# A helical minibinder against a DUF3967 protein

The target was a DUF3967 domain-containing protein from Bacillaceae. Its site was mostly helical, combining a long stretch of leucines, aromatics and polar side chains with a patch near the N-terminus rich in arginine and lysine. The binder was an 88-residue minibinder with three helices. Nothing was measured at the bench; all structures and effects on binding were computed.

Target sequence: MEEYNEKAYSTKEISEHLEIGTSTLRKWCLSLEENGYDFARTEGNKRLFVEGDLVSLKYFKRLVQDERFSMENASKVIISRHSSKASESRTPSVLPQDDENKRSNERSDEMIQQLLEHMKKQEERMEQQEKFNKELLERLDRQQTYIEERLNERDNTLIQSLREVQETKQLIAAAKEEENKKGFFARIFGNK

Starting binder, the first lead: MTKQEFLEWLVDLMDETADFRVQMQDELGGNFNPQQRAWYDEAVAQYEFLLMVVMILMASPSDSDPAYDLEEALDVKEEFEEMRRAYQ

Folding the sequences together gives this model.
């Protein structure tokens, strides 16, 4: 097992490298962990980051900030790329490392491009879903208005009459001031 | 049936329960006998249940199982249709 010479970073160091707040970095790491990413941790349960993690987080940042991916979708892309590389490593090959690395990177890049295209289509479907939901809520609102108006029509006439009586009483009580007194209609129609 | 088509169908059913109540009010002027009151109150309950189902599906549409949601809506539809036939 070869764990030599790998530089470890603290959360503060990573947040400085990524030019993000530590709270933002924590949210990103939680999203990645929820989707299967594994960060090393100290005995105090603090995350330790290695160079591979920094590379993954830089890519995550671009997906979220530049490509407008949700954190969940960006996490899935990162995990998919990570899983693809792990799968390639499990099968030893007699091929030269340069050719193997290049072909492995090309497959990872193609997979990420396919995921990005899929995520773009998913984003478009979500926008259509939001439009549909808005229209459906407007339909439900019209439905409830229809119910209120048709089932309370007699009561609405009575309530309107009572409201007019209450408004008249309030206007009479306010008439002593006279200062909203541009005219009879202004005082009656609530130019208070 | 897509989830959007299912949601539209649920709201169509809500329209029907609302129209049924309006029709009863228009024809009977609020003078319901006990059986007519029961039918009216059932239509209110069906509307409120369907509204809750619609709101749940809209809040978490990616997690919904359309087959399960269809079964619930069909049960309410069958109850409403039986009530509507008995009224006429």
């Amino acid at each position: 097992m070869e764990e030599y010479n790998e530089k470890a970073y603290s959360t503060k160091e990573i947040s400085e490298h990524l030019e993000i707040g530590t709270s933002t970095l924590r949210k990103w790491c939680l999203s990645l962990e929820e989707n299967g990413y594994d960060f090393a941790r100290t005995e105090g349960n603090k995350r330790l980051f290695v160079e591979g993690d920094l590379v993954s987080l830089k890519y995550f940042k671009r997906l979220v900030q530049d490509e407008r991916f949700s954190m969940e979708n960006a996490s899935k892309v990162i995990i998919s790329r990570h899983s693809s590389k792990a799968s390639e490593s499990r099968t030893p090959s007699v091929l030269p490392q340069d050719d193997e690395n290049k072909r492995s990177n090309e497959r990872s890049d193609e997979m990420i491009q396919q995921l990005l295209e899929h995520m773009k289509k998913q984003e478009e479907r979500m926008e259509q879903q939001e439009k549909f939901n808005k229209e459906l809520l407007e339909r439900l609102d019209r439905q409830q208005t229809y119910i209120e108006e048709r089932l309370n029509e007699r009561d609405n006439t009575l309530i309107q009459s009572l409201r007019e009586v209450q408004e008249t009483k309030q206007l009479i009580a306010a008439a002593k001031e006279e200062e909203n007194k541009k005219g009879f209609f202004a005082r009656i129609f609530g130019n208070k | 049936m897509t989830k959007q088509e299912f949601l539209e169908w649920l709201v169509d059913l809500m329209d029907e329960t609302a129209d049924f109540r309006v029709q009863m009010q228009d024809e009977l002027g609020g003078n319901f006998n006990p059986q007519q009151r029961a039918w009216y109150d059932e239509a209110v309950a069906q509307y409120e249940f369907l509204l809750m189902v619609v709101m749940i599906l809209m809040a978490s549409p990616s997690d919904s199982d359309p087959a399960y949601d269809l079964e619930e809506a069909l049960d309410v539809k069958e109850e409403f249709e039986e009530m509507r036939r008995a009224y006429q």

## Helix 1 near target Phe132 and Leu136

The first variant put threonine in place of binder Leu7 and aspartate in place of Glu8. Both original residues rested against target Phe132, and the leucine also reached Leu136. This binder was predicted to underperform the current lead by a wide margin, and it could not be placed reliably on the target. Shorter side chains probably covered the hydrophobic patch poorly, though neither substitution was tested alone.

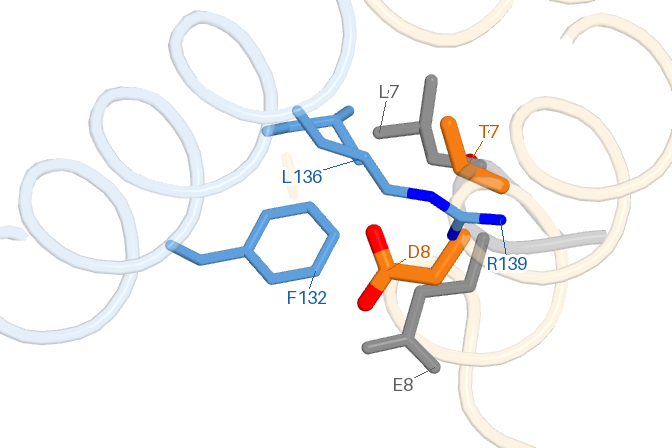
Threonine in place of Leu7 and aspartate in place of Glu8 are overlaid on the lead's pose near target Phe132 and Leu136, with old side chains gray, new ones orange and target residues blue. Each close-up shows one of several predicted models, with close polar atoms joined by dashes; only those that persist from model to model count as bonds in the text.

Next came tryptophan in place of Val11 and glutamine in place of Asp12. The valine sat among target Leu136, Arg139 and Leu140, its backbone hydrogen-bonded to Gln143, while the aspartate formed a salt bridge with Arg139. As far as predicted binding went, the pair was severely detrimental. No convincing binding mode emerged. I suspect the indole was too bulky, but its effect could not be separated from the glutamine's.

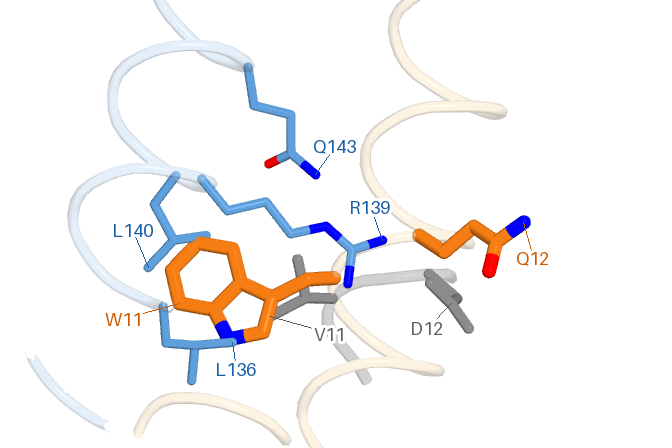
Tryptophan in place of Val11 and glutamine in place of Asp12 are overlaid near target Leu136, Arg139 and Leu140.

Lysine in place of Val11 changed that same nestled position on its own. With it, the binder was expected to hold the target far more loosely, and its position became uncertain. A long, positive side chain would plausibly be ill at ease between the target's leucines and Arg139.

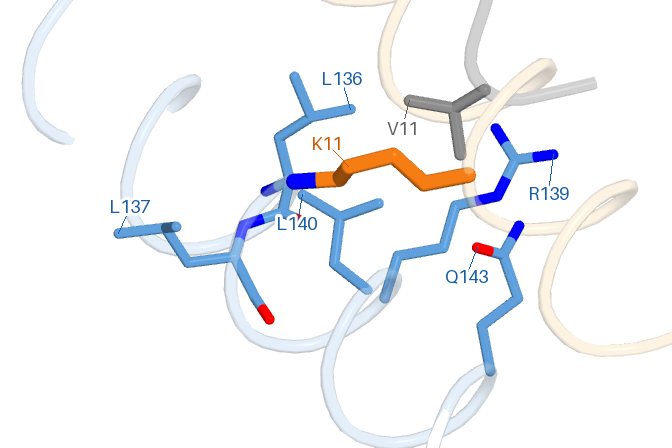
Lysine in place of Val11 is overlaid among target Leu136, Arg139 and Leu140.

Leucine in place of Val11 was paired with aspartate in place of Arg21, which had leaned on target Leu151. Predicted affinity fell steeply relative to the current lead, leaving no trustworthy complex to inspect. Even one extra carbon may have crowded position 11, although the charge reversal at position 21 could equally have been responsible.

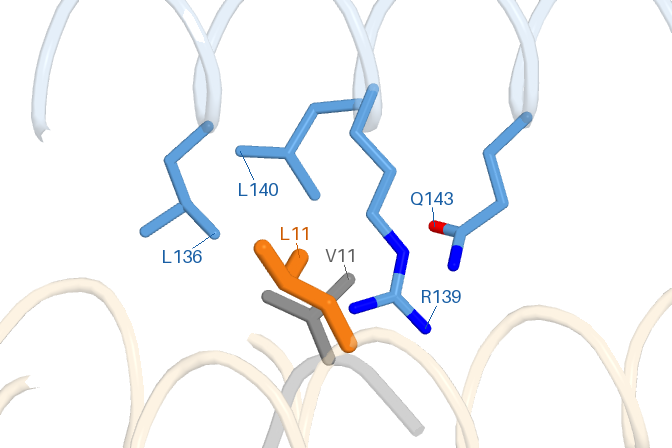
Leucine in place of Val11 is overlaid beside target Leu136, Leu140 and Gln143.

## Along the target helix from Asn133 to Leu151

Methionine in place of Val22 lengthened a side chain lying against target Tyr146, Arg150 and Leu151. This lowered the computed affinity. The methionine kept those neighbours, but the binder shifted: its Asp19 lost a hydrogen bond to target Tyr146, and its Arg37 approached the like-charged target Arg154. The extra length seemed to push the binder into a less comfortable position.

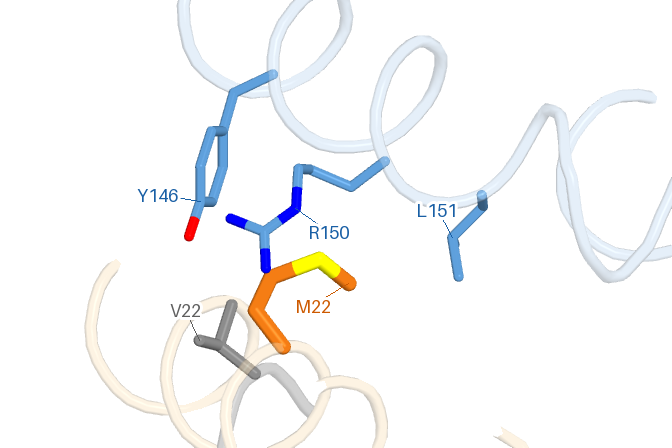
Methionine in place of Val22 is shown with target Tyr146, Arg150 and Leu151.

On helix 2, tyrosine went in place of Met58, which had touched target Asn133, Leu136 and Leu137. This binder roughly matched the current lead in predicted binding and was not kept. The ring retained only Asn133, and the pose moved, drawing binder Leu7 and Val11 away from target Leu136 while bringing binder Glu42 and Ala45 onto target Ser23. The gains and losses may have cancelled.

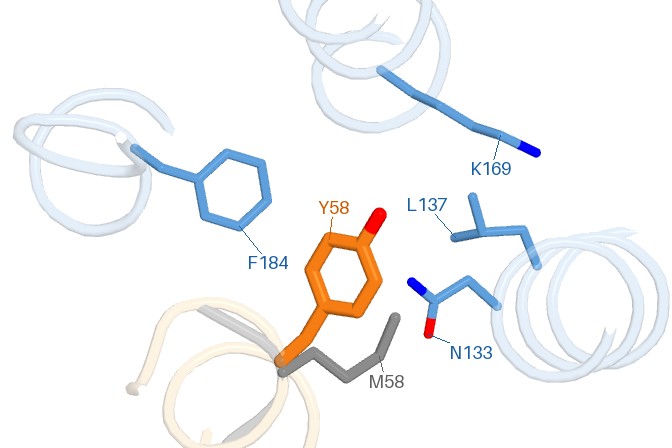
Tyrosine in place of Met58 is shown with target Asn133 and Leu137.

Another variant combined arginine in place of Met14, a neighbour of target Leu140, with asparagine in place of Asp19, the hydrogen-bond partner of target Tyr146. For modelled binding, the combination was highly detrimental, and it yielded no dependable pose. Forcing a charge against leucine was the likelier cause, though the asparagine could not be excluded.

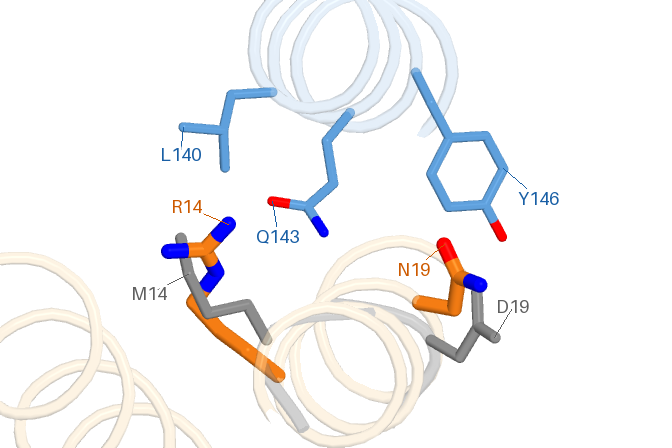
Arginine in place of Met14 and asparagine in place of Asp19 are overlaid near target Leu140 and Tyr146.

Arginine in place of Val11 returned to the niche between target Leu136 and Leu140. Once it was introduced, the binder was predicted to bind much more loosely, with no well-defined placement. Repulsion from target Arg139 may have contributed, but every replacement tried here was larger than valine, so limited room was the simplest common explanation.

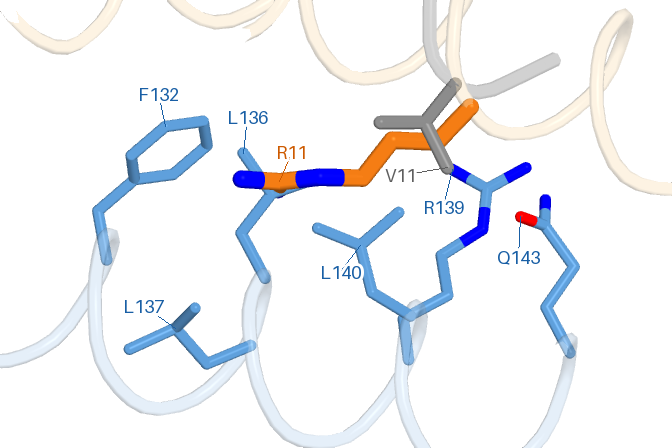
Arginine in place of Val11 is overlaid among target Leu136, Arg139 and Leu140.

Glutamine in place of Asp15 altered a residue that was salt-bridged to target Arg139 and hydrogen-bonded to Gln143. Predicted affinity rose sharply, and this variant became the current lead. The glutamine gave up the salt bridge but still lay against Gln143 and bonded to it. The binder also shifted, letting its Glu42 form hydrogen bonds with target Thr22 and Ser23. The benefit may have come from this reseating, since the local contacts alone did not explain it.

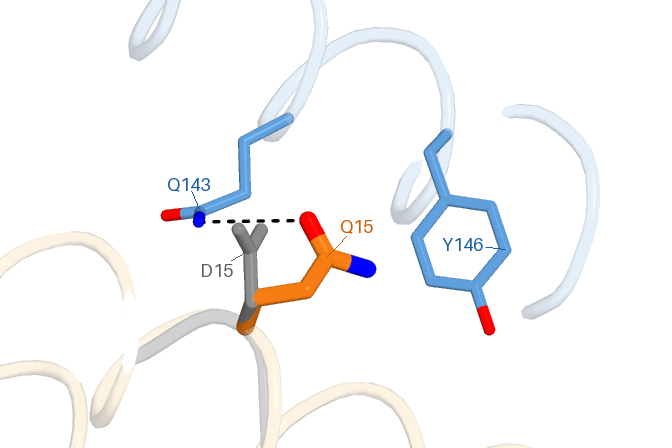
Glutamine in place of Asp15 is shown with target Gln143 and Tyr146.

## The target's N-terminal patch and the rim around Arg139

With Gln15 carried forward, lysine went in place of Ile56, which had contacted target Leu30 and Glu34. That raised the predicted affinity, and the variant took over as the current lead. The lysine left Leu30 but stayed beside Glu34, where a positive charge was probably a better partner than a hydrocarbon. Elsewhere, binder Glu48 met target Lys27 and binder Glu71 paired with target Lys46, while binder Tyr47 lost a hydrogen bond to target Gln144.

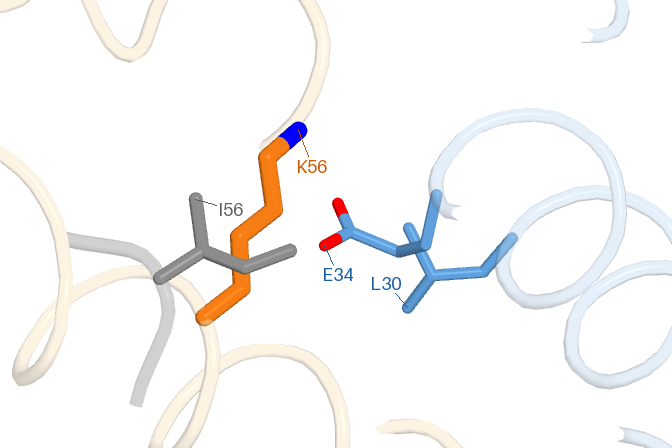
Lysine in place of Ile56 is shown with target Leu30 and Glu34.

Glutamine in place of Glu8 removed a charge from a side chain resting on target Phe132. The resulting binder was computed to be about equal to the current lead, so Glu8 stayed. Glutamine preserved the aromatic contact and added a hydrogen bond to target Arg139, suggesting that reach mattered more here than charge.

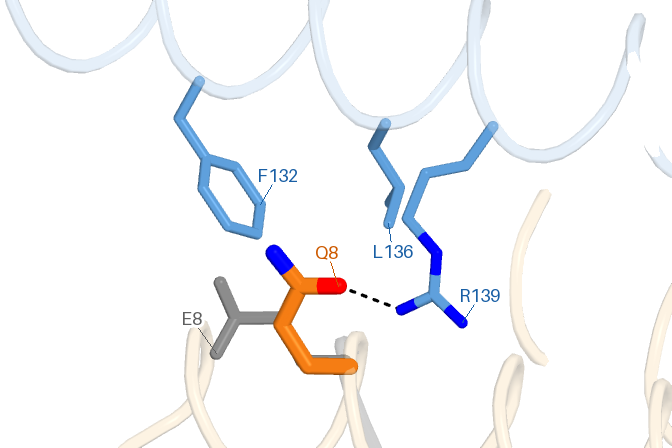
Glutamine in place of Glu8 is shown with target Phe132 and Arg139.

On helix 3, aspartate in place of Glu79 shortened a residue that hydrogen-bonded to target Thr22 and formed an ion pair with Arg26. In terms of predicted binding, the substitution was essentially neutral, and it was left behind. Aspartate held Arg26 but released Thr22, and binder Glu72 lost its own bridge to that arginine. Keeping an acid near Arg26 was apparently enough.

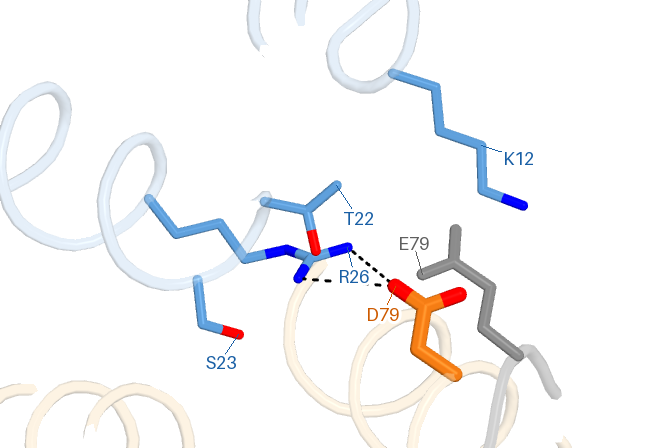
Aspartate in place of Glu79 is shown with target Thr22 and Arg26.

Asparagine in place of Asp12 neutralized the binder's salt-bridge partner for target Arg139. With this substitution, the binder was expected to bind much as before, and the current lead stood. The amide made a hydrogen bond to the same arginine, which seemed an adequate replacement.

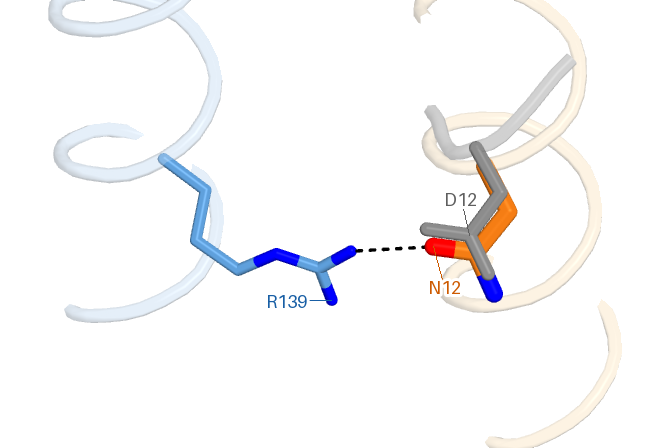
Asparagine in place of Asp12 is shown with target Arg139.

## The target's Arg41 loop and neighbouring helix

The next variant carried aspartate in place of Ser60 and aspartate in place of Glu72. The serine lay in a loop without a persistent target partner; the glutamate lay against target Arg26 and formed salt bridges with it and Arg47. Modelled affinity rose, and both substitutions entered the current lead. Binder Asp72 now bridged target Arg41 and Arg47, while Asp60 still had no lasting contact. Binder Glu71 settled against target Lys46, and binder Glu48 lost its packing with target Lys27. The shorter acid may have suited the basic loop better, but neither substitution could be credited alone.

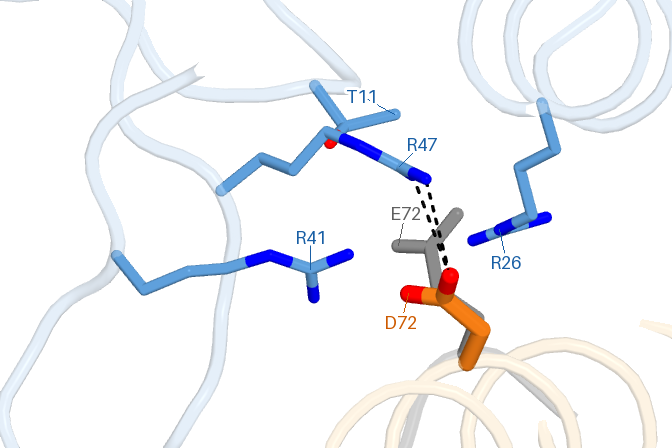
Aspartate in place of Glu72 is shown with target Arg26, Arg41 and Arg47.

Tyrosine in place of Phe49 came with glutamine in place of Glu71. The phenylalanine covered target Arg26, Lys27 and Leu30; the glutamate touched target Asn45 and paired with Lys46. Together they left predicted affinity about unchanged and were not retained. Tyrosine covered the same surface, whereas glutamine kept only Asn45. The lost salt bridge was perhaps worth little, unless the tyrosine compensated.

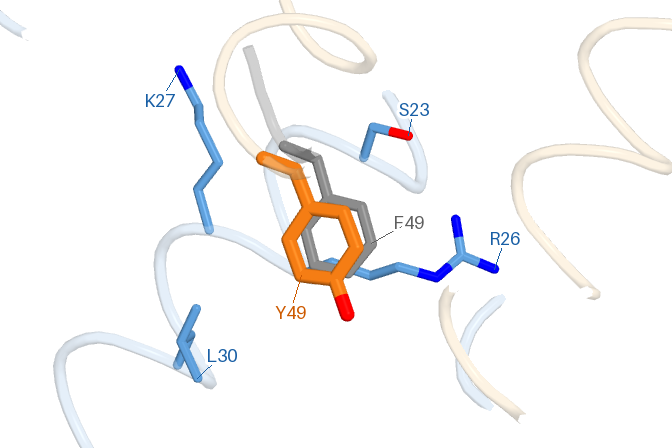
Tyrosine in place of Phe49 is shown with target Arg26, Lys27 and Leu30.

## The edge at target Leu151

Tyrosine in place of Gln25 enlarged a residue that only grazed target Leu151. This binder was predicted to perform about as well as the current lead and did not replace it. The ring settled on Leu151, binder Asp26 paired with target Arg154, and binder Tyr47 pressed against target Gln143. However, binder Ala18 left target Tyr146 and binder Tyr40 lost its hydrogen bond to target Glu153, probably making it an even trade.

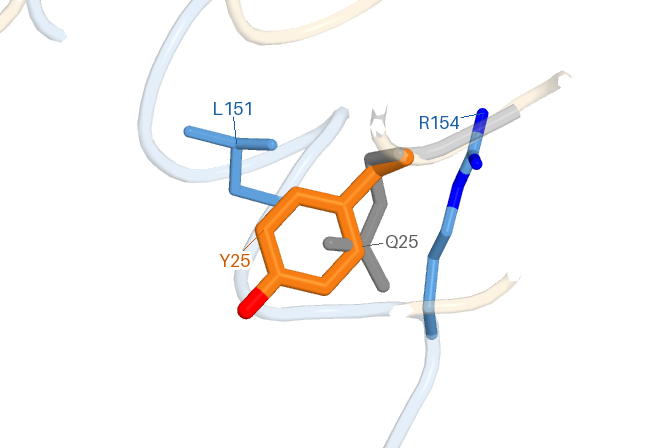
Tyrosine in place of Gln25 is shown with target Leu151 and Arg154.

## The whole interface

The best design carried Gln15, Lys56, Asp60 and Asp72. It was predicted to bind far better than the start, with a confidently modelled interface.

Its sequence: MTKQEFLEWLVDLMQETADFRVQMQDELGGNFNPQQRAWYDEAVAQYEFLLMVVMKLMADPSDSDPAYDLEDALDVKEEFEEMRRAYQ

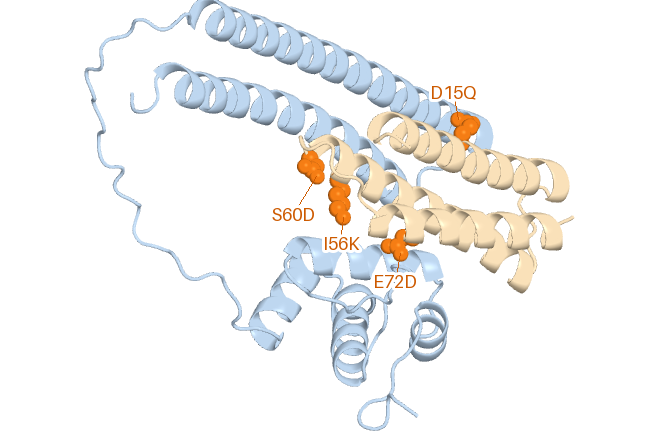
The whole complex is shown with the target pale blue, the binder pale orange and side chains that differ from the start as orange spheres.

The predictions favored a binder with a close-fitting hydrophobic face, made of Leu7, Val11, Met14 and Met58, against the target from Phe132 to Leu140. They preferred compact valines at binder positions 11 and 22, and glutamine over aspartate at 15, facing target Gln143. At the N-terminal patch they favored complementary charges: lysine at binder position 56 for target Glu34, an acid at 79 for target Arg26, and aspartate at 72, tested only alongside Asp60, for target Arg41 and Arg47. Amides were tolerated at binder positions 8 and 12, as was either aromatic tried at 49.

The clearest things to avoid were long, positive side chains at binder position 11 and extra length at 22. Paired substitutions also cast suspicion on any added bulk at 11, a small polar residue at 7 and a charge at 14.